Student: The target is an EfeO-type cupredoxin-like domain-containing protein from Leucobacter.

Target sequence: MLAILLSVGLAGCAAGKPPVVPSDDDAKVAVTVRVVDNSFEPSEITIDAGQAVNWVFEGPSSEHDVVADDGSFVSELMRSGSYTHVFTDAGSFDYLCSTHPEMRGNVTVE

Starting nanobody, numbered sequentially like the target: QVQLVESGGGLVQAGGSLRLSCAASGYTSRISRVGWYRQAPGKERELVAGIGVLVGFTYYADSVKGRFTISRDNAKNTVYLQMNSLKPEDTAVYYCAAWLLNGGGPEYWGQGTQVTVSS

Tutor: All the structures and changes in binding here come from prediction, not measurement.

Student: The binder's Val55, in CDR2, rests against target Asp70, and its Asn102, in CDR3, hydrogen-bonds to target Ser92, Asp94 and Asn106. Are Val55→His and Asn102→Lys together expected to increase affinity?

Tutor: No, a decrease is expected. No reliable binding pose emerges. Long, charged lysine may be unable to reproduce asparagine's hydrogen bonds, but either replacement could be responsible.

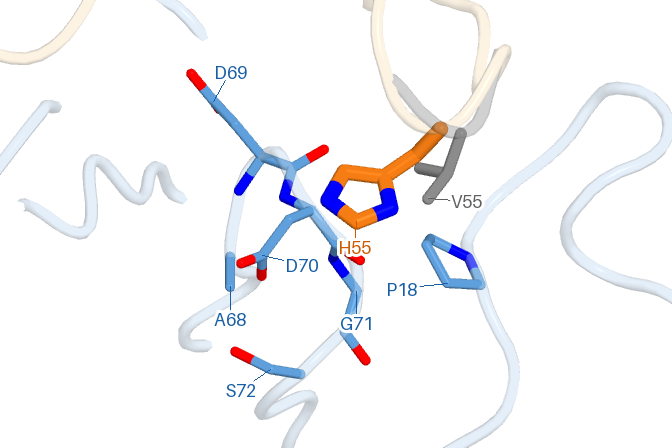
Val55→His on the parent's pose near target Asp69 and Asp70, with the old side chain gray, the new one orange and target residues blue. Dashes in these pictures mark polar contacts in a single prediction; a bond that most other predictions lack is treated as absent in the text.

Student: Binder Leu54 lies against target Asp69 and Asp70. Does Leu54→Trp, combined with Val55→His, improve, impair or maintain binding?

Tutor: It likely impairs it. The placement becomes uncertain, perhaps because two rings crowd this acidic loop of the target.

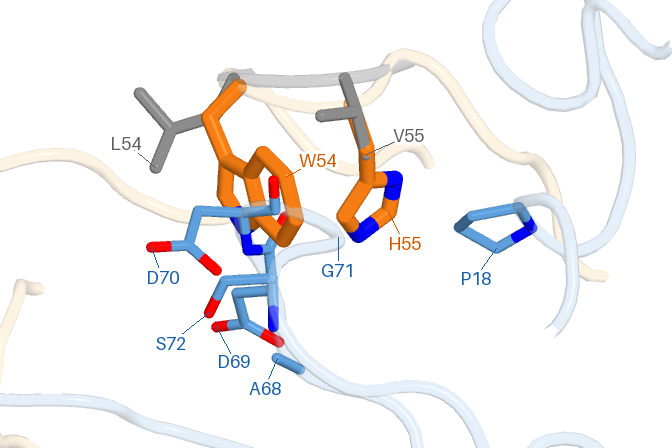
Leu54→Trp and Val55→His on the parent's pose, near target Asp69 and Asp70.

Student: Binder Phe57, in CDR2, touches target Gly16, Lys17, Pro18, Val67, Leu96 and Ser98. How would a variant with only Phe57→Gly compare?

Tutor: Its predicted affinity is lower, and it has no dependable pose. Removing the ring probably empties a broad packing site.

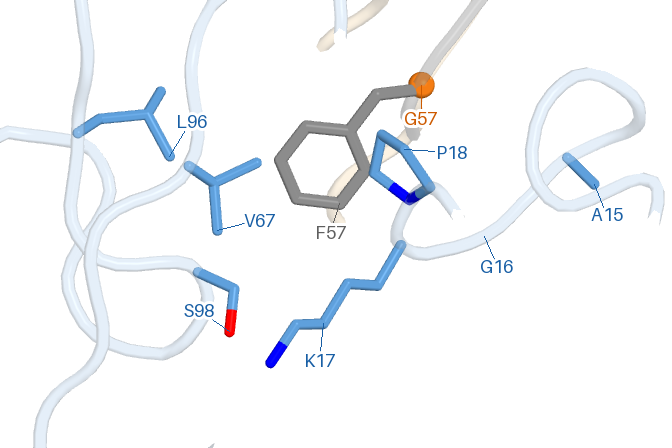
Phe57→Gly on the parent's pose, with target Pro18, Val67 and Leu96.

Student: In the binder's CDR3, Gly103 grazes target Asp94 and Arg104. How does Gly103→Ala fare against the parent?

Tutor: It probably underperforms, with no clear pose. Such faint contacts don't explain that, though the loop may need a backbone shape that glycine adopts most easily.

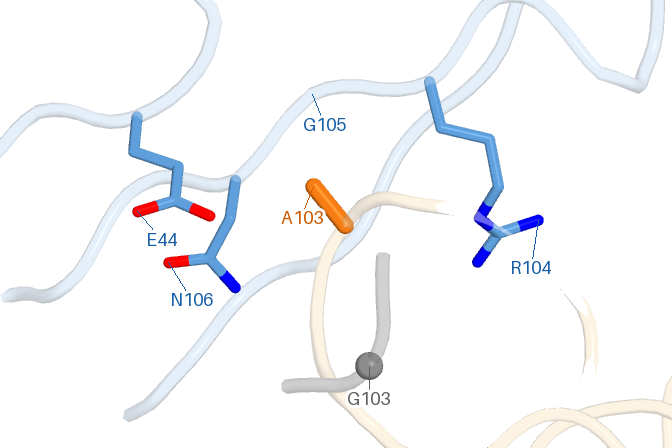
Gly103→Ala on the parent's pose, near target Arg104 and Asn106.

Student: Would you keep or drop Leu54→His with Val55→Gln, at the binder positions lying against target Asp69 and Asp70?

Tutor: Drop it, since predicted binding suffers and the pose is unresolved. Polar groups might seem suited to aspartates, but the nonpolar packing they displace may matter more.

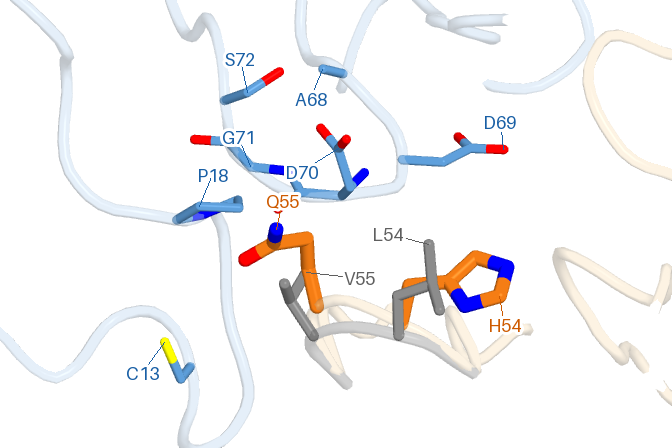
Leu54→His and Val55→Gln on the parent's pose, near target Asp69 and Asp70.

Student: Binder Arg33, in CDR1, touches target Leu96 and sits near the like-charged Arg104. Binder Thr58, in CDR2, hydrogen-bonds to target Ala15, partly backbone to backbone. Is Arg33→Pro with Thr58→Pro an improvement or a regression?

Tutor: A predicted regression, without a trustworthy pose. Proline has no backbone NH to donate and restricts the chain, which could hurt at either site.

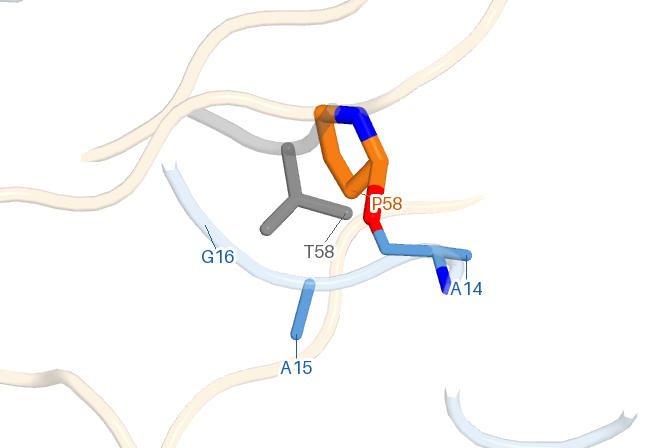
Thr58→Pro beside target Ala14, Ala15 and Gly16.

Student: Gly52, in the binder's CDR2, makes no consistent contact with the target. Is Gly52→Leu expected to increase affinity?

Tutor: Yes, a large increase is expected, and this becomes the parent. Leu52 packs against target Asp69, and the pose shifts. Binder Arg33 gains a salt bridge to Asp69, and binder Tyr37 swaps its hydrogen bond from target Glu102 to Arg104. Binder Val55 moves from target Asp70 to Pro18, while Phe57 leaves target Val67. Leucine seems to fill unused space and favor an arrangement with better charge pairing.

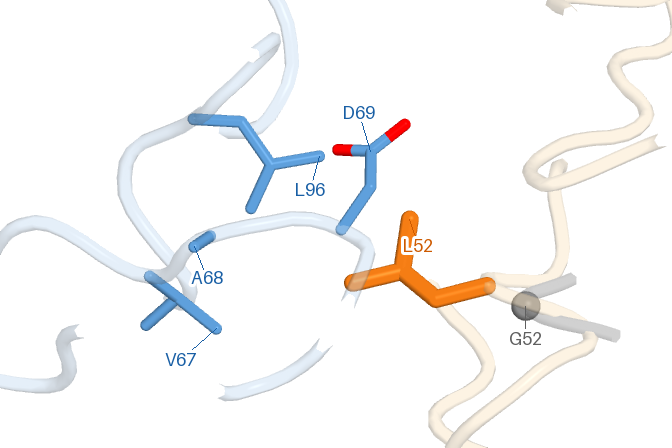
Gly52→Leu, with the old binder laid onto the new pose, near target Asp69 and Leu96.

Student: So binder Arg33 now pairs with target Asp69, and binder Leu54 touches Asp70. What is your estimate for Arg33→Gly with Leu54→Ile?

Tutor: It likely impairs binding severely. Ile54 still reaches Asp70, but Gly33 has no lasting contact. The pose moves, and binder Trp99 loses target Asp94. I suspect the missing salt bridge, though the two replacements aren't separated.

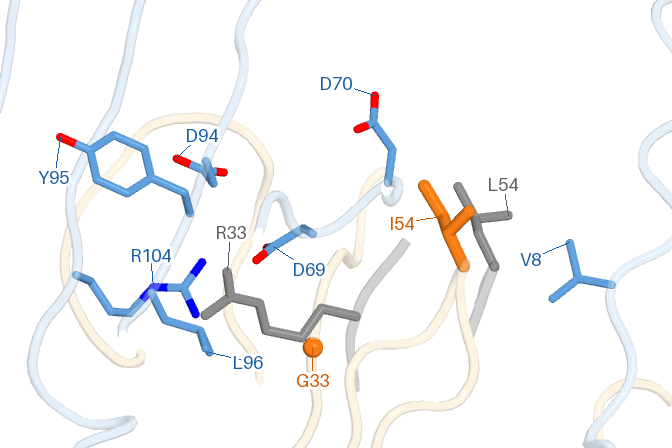
Arg33→Gly and Leu54→Ile, with target Asp69, Asp70 and Leu96.

Student: Binder Ser32, in CDR1, brushes target Asp69, while Phe57 covers target Gly16, Lys17, Pro18 and Ser98. How would Ser32→Asp with Phe57→His compare?

Tutor: Predicted affinity is far lower, and no convincing pose remains. The new aspartate could repel Asp69, and the smaller, more polar histidine could pack poorly.

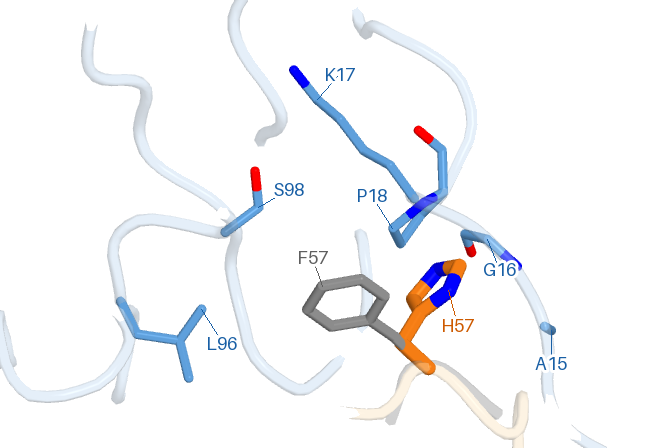
Phe57→His on the parent's pose, with target Gly16, Lys17, Pro18 and Ser98.

Student: How does Phe57→Val alone affect the binder at that same patch?

Tutor: It probably underperforms the parent by a wide margin, and cannot be placed reliably. Being hydrophobic is apparently not enough. Taken with the glycine and histidine variants, this suggests the site needs a broad nonpolar ring.

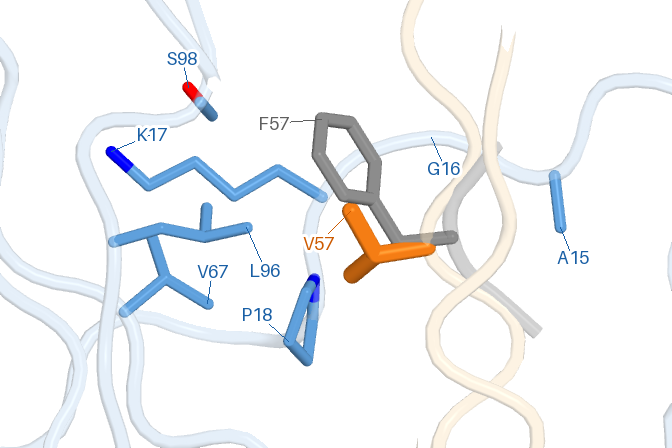
Phe57→Val among target Lys17, Pro18, Leu96 and Ser98.

Student: Binder Asn102 now touches target Gly91, and both it and binder Gly104 hydrogen-bond to target Ser92. Would you keep Asn102→Asp with Gly104→Asp?

Tutor: Keep it. Predicted binding improves, making this the parent. Asp102 retains Gly91 and a hydrogen bond to the Ser92 backbone. Asp104 packs on target Asn106, and the backbone of binder Gly103 gains hydrogen bonds to Ser92 and Asn106. A better-seated loop may outweigh the repulsion between Asp104 and the nearby target Glu44 and Asp94. Neither replacement can be credited alone.

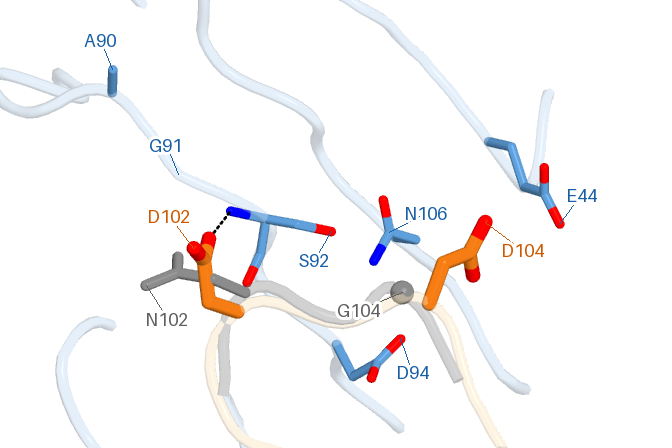
Asn102→Asp and Gly104→Asp, with target Glu44, Ser92, Asp94 and Asn106.

Student: Binder Leu101, in CDR3, only skims target Asp70, and Asp102 holds target Gly91 and Ser92. Is Leu101→Arg with Asp102→Asn an improvement or a regression?

Tutor: A regression is predicted. Arg101 finds no steady partner, despite the nearby acid. Asn102 keeps the same contacts, but binder Gly103 loses both hydrogen bonds and Trp99 comes off target Asp94. The cost seems to lie in how the surrounding loop sits.

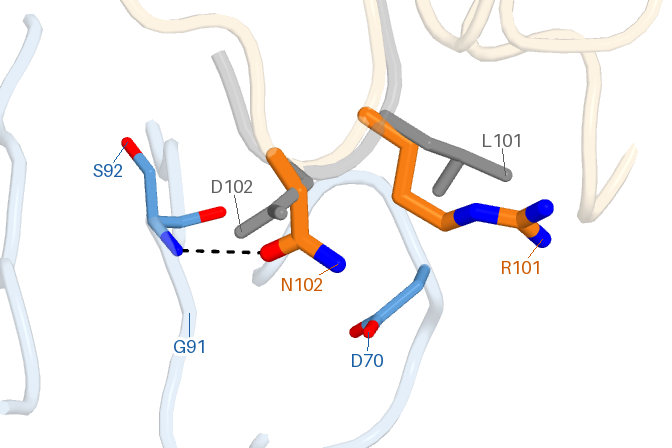
Leu101→Arg and Asp102→Asn, with target Asp70, Gly91 and Ser92.

Student: At those same positions, is Leu101→Arg with Asp102→Gln expected to increase affinity?

Tutor: No, a large decrease is expected. Arg101 hardly reaches target Asp70, and Gln102 touches Gly91 but loses the Ser92 hydrogen bond. Since this differs from the previous variant only at 102, glutamine's extra length probably accounts for the steeper fall.

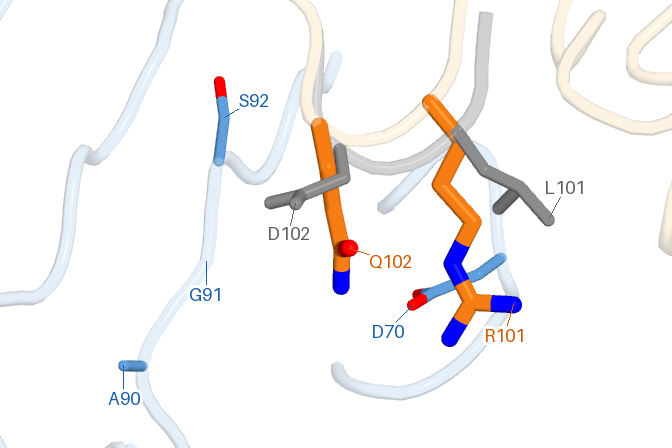
Leu101→Arg and Asp102→Gln, with target Asp70, Gly91 and Ser92.

Student: Leu100, in the binder's CDR3, has only a glancing contact with target Asp94. What is your estimate for Leu100→Val?

Tutor: It likely maintains binding, and the parent stays. Valine makes the same faint contact, so leucine's extra reach appears unnecessary.

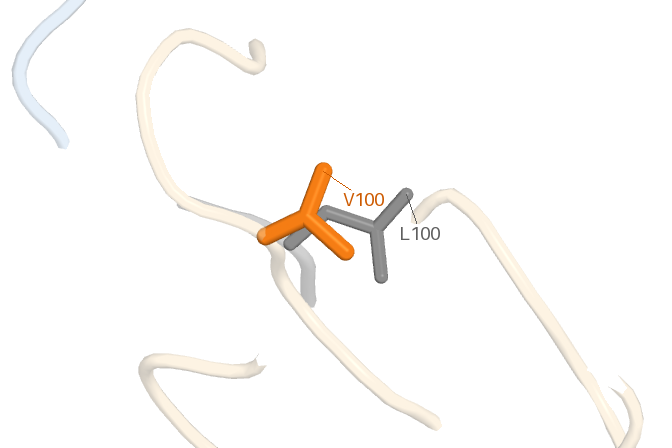
Leu100→Val, with no target residue close enough to be drawn.

Student: The backbone of binder Gly103 bonds to target Ser92 and Asn106. How would Gly103→Ser compare?

Tutor: Predicted affinity is lower. Ser103 keeps the bond to Ser92 but loses Asn106. As with alanine, a side chain may distort a turn that suits glycine.

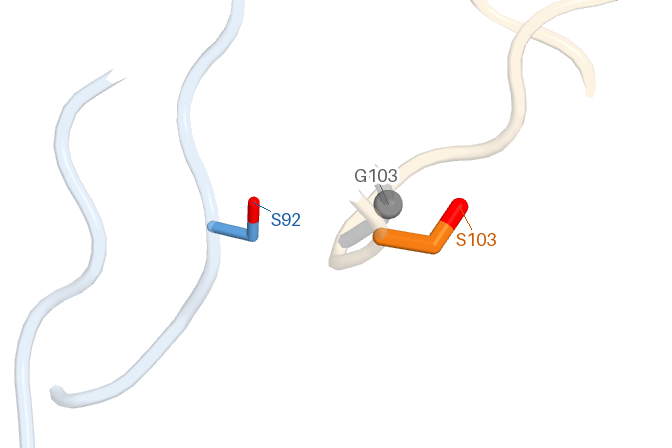
Gly103→Ser beside target Ser92.

Student: Binder Leu52 packs against target Asp69. How does Leu52→Lys fare?

Tutor: It probably falls far below the parent, with no credible pose. Opposite charges don't guarantee a fit. The space seems to want nonpolar bulk, and lysine may be costly to bury where binder Arg33 already pairs with Asp69.

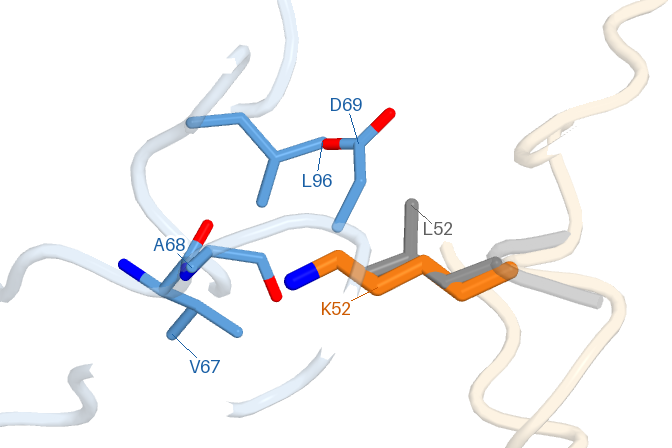
Leu52→Lys on the parent's pose, near target Asp69 and Leu96.

Student: Returning to binder Leu100 and its light touch on target Asp94, would you keep Leu100→Gly?

Tutor: Drop it, as predicted binding suffers badly. The faint contact persists and binder Ser32 gains a hydrogen bond to target Asp69. However, binder Trp99 loses target Asp94, Asp102 loses its bond to target Ser92, and Asp104 leaves target Asn106. Since valine is tolerated, this position probably supports the shape of CDR3, which glycine loosens.

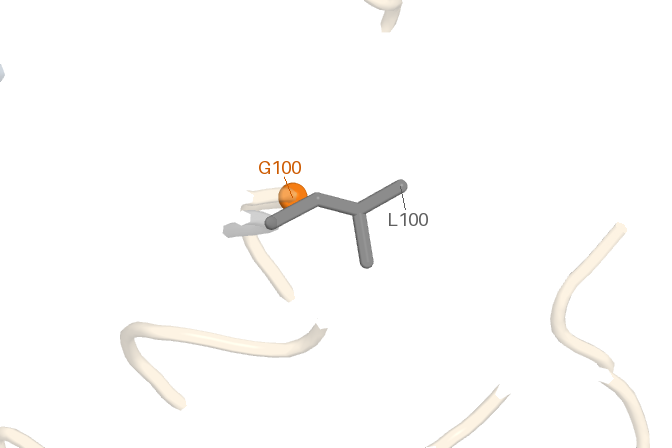
Leu100→Gly, with no target residue near enough to appear.

Student: Binder Gly56, in CDR2, grazes target Ala14 and Ala15, and Trp99, in CDR3, packs on target Asp94. Is Gly56→Met with Trp99→Gln an improvement or a regression?

Tutor: A large predicted regression. Met56 scarcely touches Ala15, and Gln99 hydrogen-bonds to Asp94. The pose shifts, binder Arg33 leaves target Leu96, and binder Asp102 and Gly103 lose their bonds to target Ser92. One new hydrogen bond may not replace tryptophan's broad face, though methionine could share the blame.

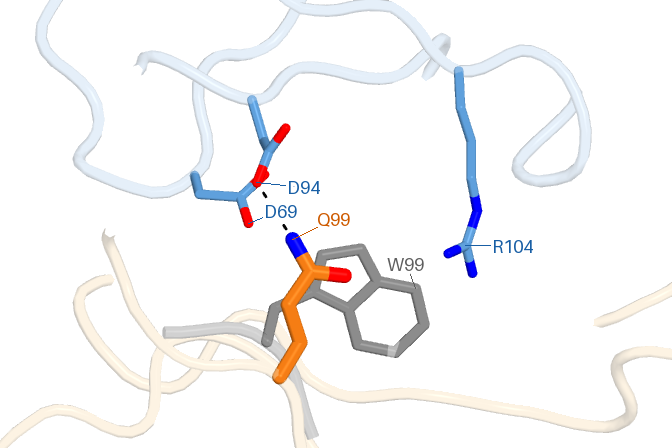
Trp99→Gln, with target Asp69, Asp94 and Arg104.

Student: Which design is best overall?

Tutor: The one carrying Gly52→Leu, Asn102→Asp and Gly104→Asp. It is predicted to bind far better than the start, with a confidently modelled interface.

Final sequence: QVQLVESGGGLVQAGGSLRLSCAASGYTSRISRVGWYRQAPGKERELVAGILVLVGFTYYADSVKGRFTISRDNAKNTVYLQMNSLKPEDTAVYYCAAWLLDGDGPEYWGQGTQVTVSS

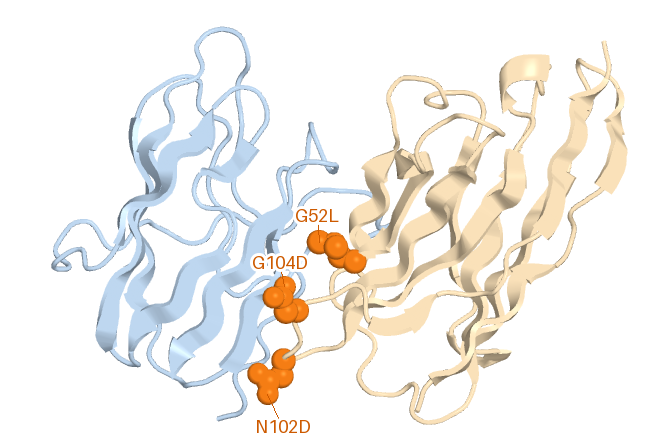
The final complex, with the target pale blue, the binder pale orange and the side chains that differ from the start as orange spheres.

Student: What does this target want from a binder?

Tutor: At the target's acidic loop, the predictions favor nonpolar packing plus one well-placed positive charge: binder Leu52 and Arg33 against Asp69, and Leu54 against Asp70. Around target Pro18 they favor the large ring of binder Phe57, with Val55 alongside. The binder's Leu47 and Tyr59 add packing on target Pro101.

Along the target strand from Gly91 to Asp94, they favor a CDR3 that presents its backbone for hydrogen bonding. That means a short polar residue at 102, best as aspartate together with Asp104, glycine at 103, and leucine or valine at 100. Trp99 appears worth keeping too.

The predictions argue against shrinking Phe57, putting glycine at 100, adding a side chain at 103 or lengthening the one at 102. Bulkier or more polar pairs at 54 and 55 also fare poorly, as do variants that add a positive charge at 52 or 101, despite the target acids nearby.